Engineer: The target is a phage tail protein from Eubacteriales, possibly a single domain of it: MIETLEFIREQMEILEIPYEFMAWSSDVKYPYFVAEISEIEPTTEDGLEEKKIIITGFTRDNWMELIEVQEKIKKAFPSIGGKTAVLDDGSGIAVFYDTALPIPTGEAELKKIEIYLTIKLWKVE

The starting design is a 63-residue minibinder: RTPTLDELEERVKNSKYAREFRRSARILRRALRAGPKKYGLTPEDVNVALRFLYNLTQIVKNQ

Computed backbone of the complex, before any changes:
């Protein structure tokens, strides 16, 4: 888990995306992106663990700020080929772009996007 | 971590092995997307193959 989160954080750092895992400071600067992992599935029939990560972006400026980051993420984690590596603990990871959804916030100025990635993980014994 | 598979492809793109490397990488990506079991592969098989491809780029670099 820690290696998985570190891999994603490293990729966001390479893309120069303001990104935090499940936390942000009280002094928020827009745009910013935060991630949460949805429920962890047990090892699937394929022998891979599968998780979803939801990267939520916020801005109070224009939509283009969020869309540009969405495009960076989609390119970095292609839907078909994905991004694949072997982690320091010997486990493997493959990350695939799924989709992105604009989400109503109830505030006209606050814009929100949810970006969904699928993470496949496997361990070496 | 190892370099990502796309980083490895970039490293060997000018090598005489670039085409075969890309083809091997494509096969692994398909297996991971669809599920390795459909191709008779365990997760360990995939990891071994990824490690082999990484090691191969090191051998090519040293020649």
């Amino acid at each position: 888990m820690i290696e998985t989160l570190e891999f994603i954080r490293e990729q966001m750092e390479i893309l120069e995306i303001p990104y935090e895992f499940m936390a942000w400071s009280s002094d928020v600067k827009y745009p910013y992106f935060v991630a949460e992992i949805s429920e962890i599935e047990p090892t699937t029939e394929d022998g891979l663990e599968e998780k979803k990560i939801i990267i939520t972006g916020f801005t109070r400026d224009n939509w283009m700020e969020l869309i540009e980051v969405q495009e960076k993420i989609k390119k970095a984690f292609p839907s078909i080929g994905g991004k694949t590596a072997v982690l320091d603990d010997g486990s493997g990871i493959a990350v695939f772009y799924d989709t992105a959804l604009p989400i109503p916030t109830g505030e006209a100025e606050l814009k929100k996007i949810e970006i969904y990635l699928t993470i496949k993980l496997w361990k070496v014994e | 971590r190892t370099p990502t598979l796309d980083e490895l492809e970039e490293r060997v793109k000018n090598s005489k092995y670039a085409r075969e490397f890309r083809r091997s990488a494509r096969i692994l990506r398909r297996a991971l997307r669809a599920g390795p079991k459909k191709y008779g592969l365990t997760p360990e098989d995939v990891n071994v193959a990824l490690r082999f491809l990484y090691n191969l780029t090191q051998i090519v670099k040293n020649q």

Where do they meet?

Analyst: Mostly along the target's strands. The binder's N-terminal segment makes backbone hydrogen bonds with target Thr84 and Val86 and reaches a target helix at Phe7 and Glu10. Binder helices 2 and 3 cover a largely nonpolar patch around target Val86 and Trp122. All structures and binding changes here are computed, reflecting how a prediction rates each variant's interface, and none is measured.

Engineer: What does L5S do in binder helix 1?

Analyst: It underperforms the starting design in silico. Binder Leu5 makes a backbone hydrogen bond with target Thr84, while the serine design cannot be placed reliably. Serine could make that bond too, so the leucine side chain may help hold the segment in position.

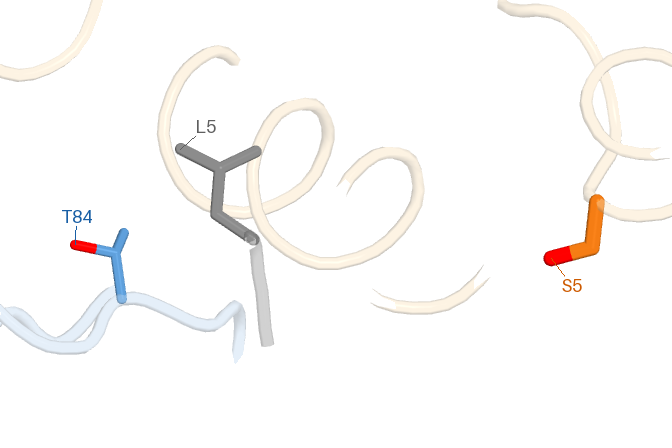
L5S is overlaid on the earlier pose, with the old side chain gray, the new one orange and target Thr84 blue. In every panel, a dashed line is a polar contact in that particular model; the text follows the consensus of the predictions, so the two can differ.

Engineer: And L5R together with N47I in helix 3?

Analyst: The pair underperforms in silico, leaving the pose uncertain. Binder Asn47 originally hydrogen-bonds to the backbone of target Gly90 and rests against target Trp122 and Val124. An isoleucine side chain cannot supply that bond, but this design doesn't separate the two edits.

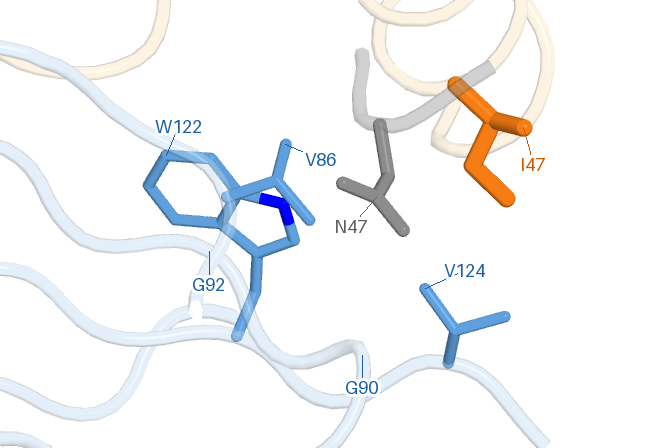
N47I is laid onto the earlier pose near target Val86, Gly90, Trp122 and Val124.

Engineer: What about R1A, at the binder's N-terminus?

Analyst: In silico, it underperforms the start. Binder Arg1 forms a salt bridge with target Glu10, lies against target Phe7 and Leu87, and has a backbone hydrogen bond to target Asp88. Alanine lacks the charge and reach, which may be why no dependable pose emerges.

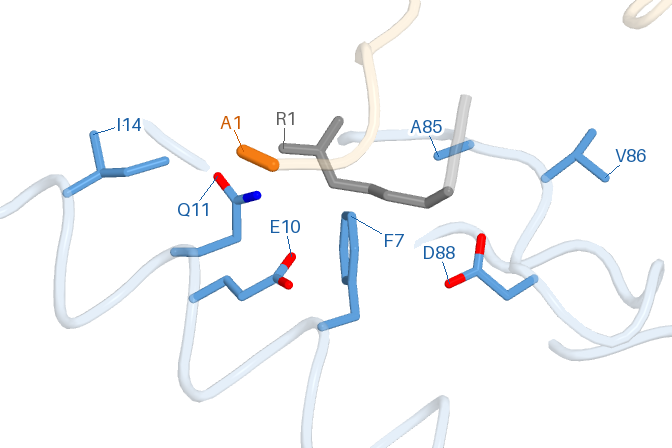
R1A is overlaid on the earlier pose beside target Phe7, Glu10 and Asp88.

Engineer: How does T2Y fare next door?

Analyst: This design underperforms in silico. Binder Thr2 sits against target Val86, hydrogen-bonding to its backbone through both main chain and side chain. Tyrosine's placement is uncertain, but its hydroxyl probably lies too far out to replace threonine's.

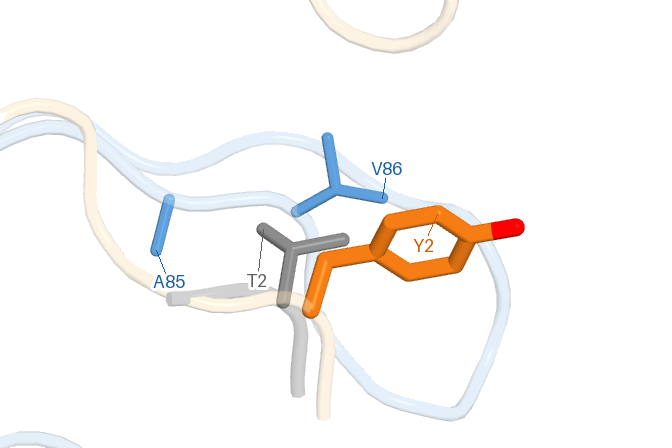
T2Y is shown with target Ala85 and Val86.

Engineer: What happens with L5R alone?

Analyst: It underperforms in silico, so this edit is harmful even without N47I. The backbone pairing with target Thr84 is no longer reliably predicted. With both serine and arginine falling short, binder position 5 seems to prefer something nonpolar.

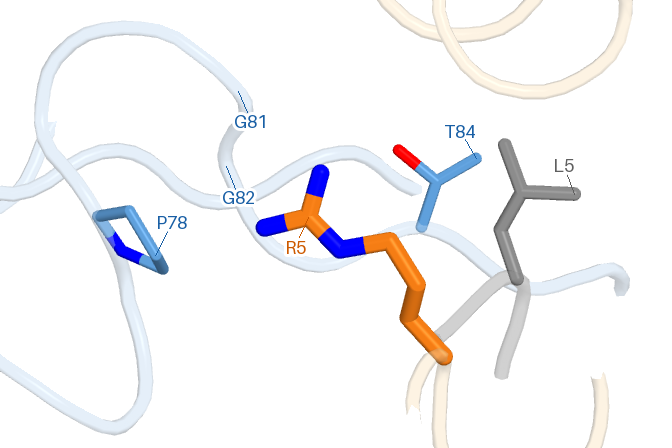
L5R is laid onto the earlier pose near target Pro78, Gly81, Gly82 and Thr84.

Engineer: And G35D, in the loop after binder helix 2?

Analyst: The result underperforms the start in silico. Binder Gly35 only grazes target Asp46, and the variant has no settled pose. The new carboxylate might repel that aspartate, or the loop might need glycine's flexibility.

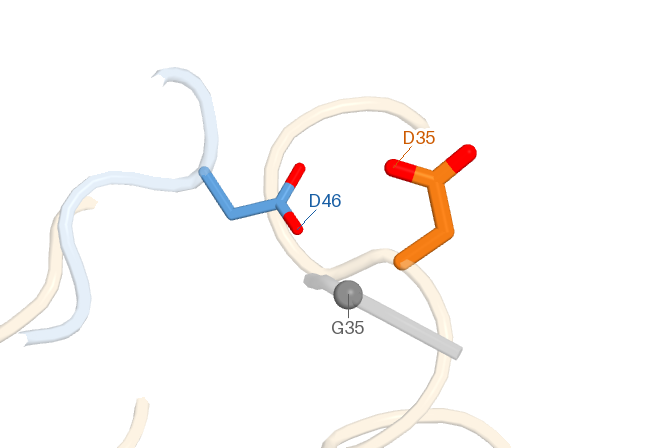
G35D is overlaid on the earlier pose beside target Asp46.

Engineer: What about L5P with D6L, both in helix 1?

Analyst: Together they underperform in silico, with no trustworthy placement. Proline has no amide hydrogen and restricts the backbone, which could upset the pairing with target Thr84. Leucine cannot keep binder Asp6's salt bridge to target Lys83. Either could be responsible.

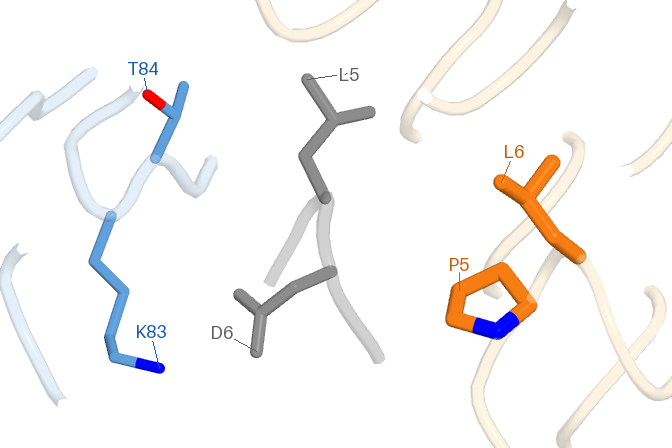
L5P and D6L are laid onto the earlier pose with target Lys83 and Thr84.

Engineer: How do V46I and L50M do in helix 3?

Analyst: They come out about level in silico, so the start remains the best design so far. Binder Ile46 touches target Trp122 as valine does. Binder Met50 keeps leucine's contacts with target Thr84 and Val86 but trades Trp122 for Ala85, and binder Asn47 also loses touch with that tryptophan. Staying hydrophobic plausibly makes these swaps tolerable.

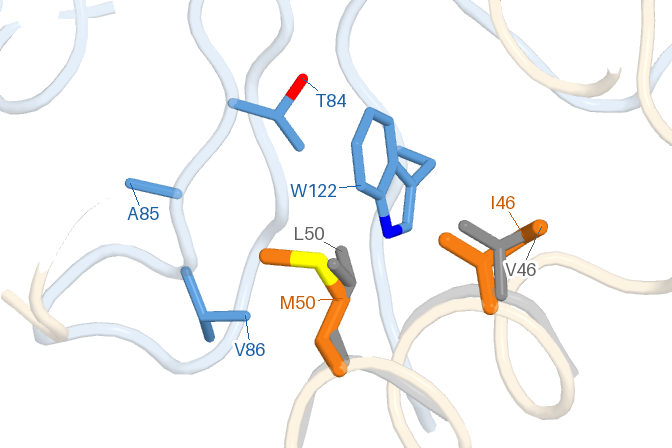
V46I and L50M are shown with target Thr84, Ala85, Val86 and Trp122.

Engineer: And T4E, just before helix 1?

Analyst: That edit underperforms in silico. Binder Thr4 nestles against target Phe7 and Lys83, whereas the glutamate design has no clear pose. Despite the nearby lysine, a longer, charged side chain may fit poorly beside the aromatic ring.

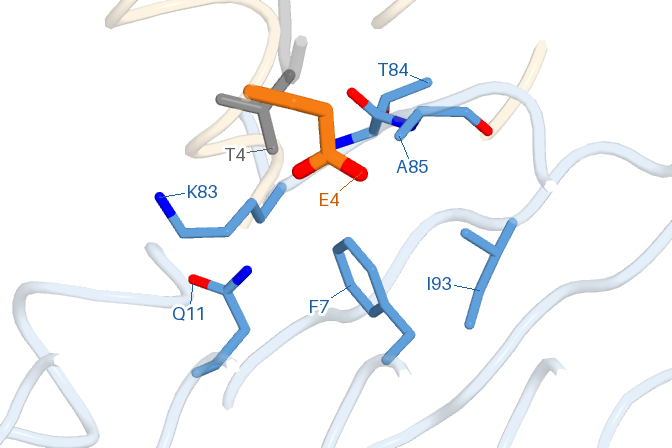
T4E is overlaid on the earlier pose near target Phe7, Gln11 and Lys83.

Engineer: What about E9G in helix 1 with N62S in helix 3?

Analyst: This design outperforms the start in silico by a wide margin and becomes the best design so far, with both edits carried forward. Neither position has a steady target contact before or after, yet the pose shifts. Binder Arg1 leaves target Phe7 and Leu87, loses its salt bridge to Glu10 and meets target Ile14. Binder Thr2 gains contact with target Phe7 and a backbone hydrogen bond to Glu10. The effect appears indirect, and neither edit can be credited alone.

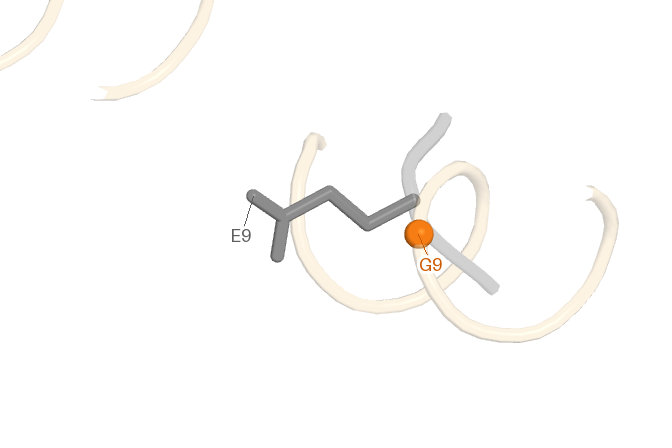
E9G is shown with the old binder laid onto the new pose and no target residue close enough to draw.

Engineer: From that design, what does G35F do?

Analyst: It underperforms heavily in silico. Binder Gly35 now brushes target Asp46 and Leu48, and with phenylalanine the pose becomes unreliable. Since acidic and aromatic replacements both lose ground, the loop probably needs glycine's small size or backbone freedom.

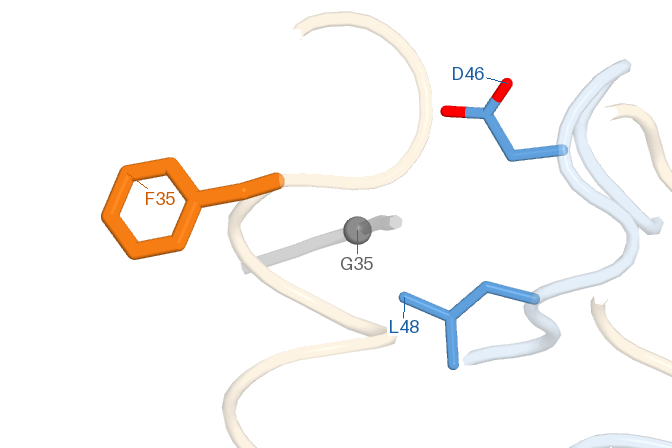
G35F is laid onto the earlier pose beside target Asp46 and Leu48.

Engineer: And R30Q, in helix 2?

Analyst: It outperforms the best design so far in silico and is kept alongside E9G and N62S. Neither arginine nor glutamine holds a target contact here. Nearby, binder Leu28 gains contact with target Thr84 and binder Arg33 with target Ile80, while binder Thr2 loses target Leu87. Helix 2 may seat better, though the contacts don't show why.

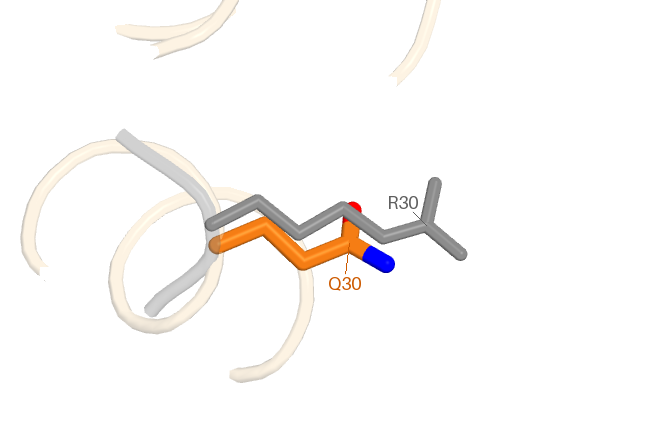
R30Q is shown with no target residue near enough to draw.

Engineer: What comes of combining L5I and L50M?

Analyst: In silico, the combination falls far behind the best design so far. Binder Leu5 touches and hydrogen-bonds to target Thr84, and binder Leu50 now lies against target Val86, Ser91 and Val124. Neither replacement can be placed with confidence. Position 5's sensitivity casts suspicion on the beta-branched isoleucine, but methionine's earlier tolerance comes from a different pose and pairing, so the cause stays open.

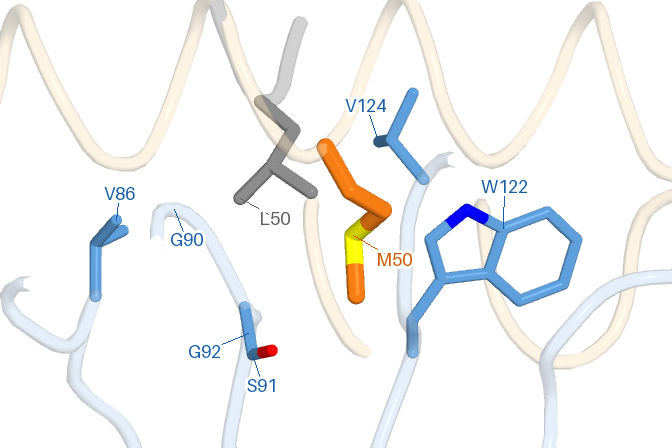
L50M is overlaid on the earlier pose near target Val86, Ser91, Trp122 and Val124.

Engineer: And L50E by itself?

Analyst: It underperforms sharply in silico, with no convincing pose. Binder Leu50 covers nonpolar surface at target Val86 and Val124, and burying a carboxylate there would likely be costly.

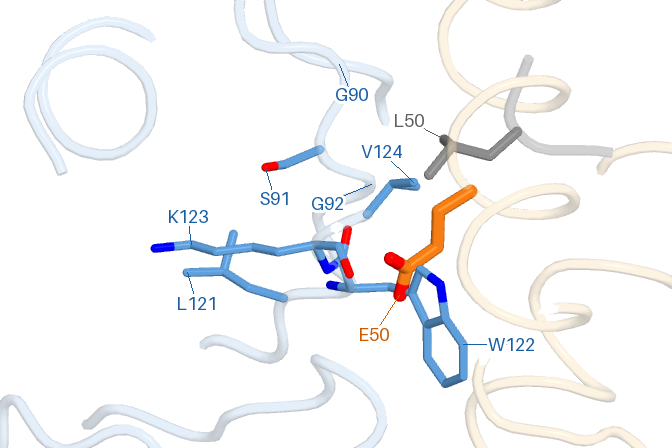
L50E is laid onto the earlier pose near target Ser91, Trp122 and Val124.

Engineer: How about L32I, in helix 2?

Analyst: By a large margin, it underperforms in silico. Binder Leu32 fits against target Gly92, Ile93 and Ala94 on one strand and Lys120, Leu121 and Trp122 on another. Isoleucine is similarly hydrophobic but branches nearer the backbone, and its pose is uncertain. That suggests this spot selects for shape.

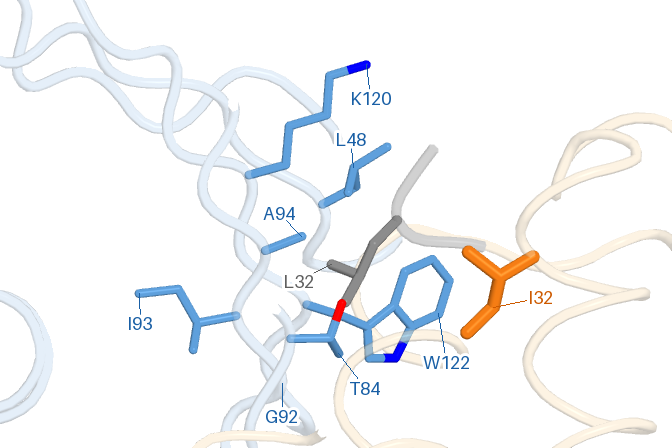
L32I is overlaid on the earlier pose among target Gly92, Ile93, Ala94, Lys120 and Trp122.

Engineer: What do T2I and P3I do in the N-terminal loop?

Analyst: They roughly match the best design so far in silico and are not kept. Binder Ile2 retains threonine's contact with target Phe7 and backbone bond to Glu10, and adds packing against target Glu10 and Leu87. Binder Ile3, like proline, only skims the surface, while binder Leu50 gains target Gly92. The added contacts bring no predicted benefit, but threonine's hydroxyl seems dispensable in this pose.

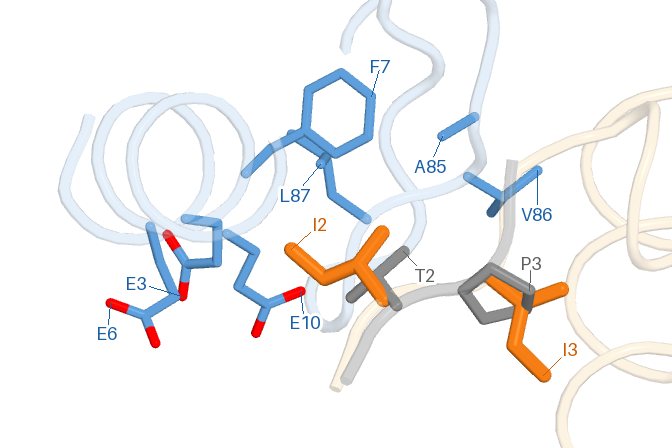
T2I and P3I are shown with target Phe7, Glu10, Ala85, Val86 and Leu87.

Engineer: And T2I with P36V, in the loop between helices 2 and 3?

Analyst: That pairing greatly underperforms in silico and yields no reliable pose. Beforehand, binder Thr2 meets target Phe7 and Glu10, and binder Pro36 rests on target Trp122. Because T2I is tolerated alongside P3I, P36V is the likelier cause, though it isn't isolated. Proline may both shape the loop and suit the flat indole ring.

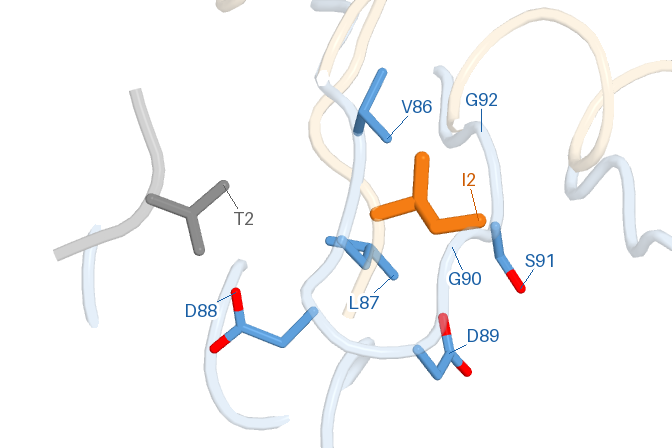
T2I is laid onto the earlier pose, with target residues Val86 through Gly92 drawn.

Engineer: Which design is best overall?

Analyst: The one carrying E9G, R30Q and N62S, which far outperforms the start in silico and has a confidently predicted interface: RTPTLDELGERVKNSKYAREFRRSARILRQALRAGPKKYGLTPEDVNVALRFLYNLTQIVKSQ

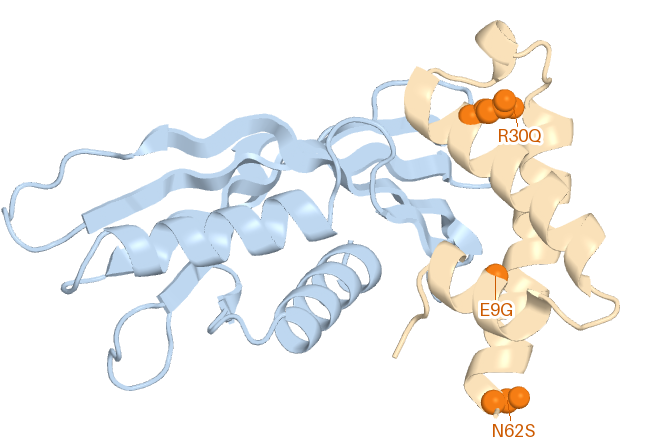
The final complex shows the target in pale blue and the binder in pale orange, with side chains that differ from the start as orange spheres.

Engineer: So what does this target want from a binder?

Analyst: The predictions favor closely fitted nonpolar side chains over its strands: binder Leu32 between target Gly92 to Ala94 and Lys120 to Trp122, binder Leu50 against target Val86 and Val124, and binder Leu5 at target Thr84, with its backbone bond intact. Target Trp122 is also surrounded by binder Pro36, Pro43 and Val46, with a hydrogen bond from binder Asn47. At the edges, binder Thr2 and Thr4 offer compact side chains to target Phe7, binder Tyr54 covers target Val86, and binder Lys61 forms a salt bridge with target Asp88.

They also favor keeping binder Gly35, and they disfavor negative charge at binder positions 4 and 50, polar replacements for Leu5, and even isoleucine in place of Leu32. The predicted gains come from binder positions outside the contact surface, Gly9 with Ser62 and then Gln30, so the favored approach is to preserve the anchoring side chains and vary the residues around them.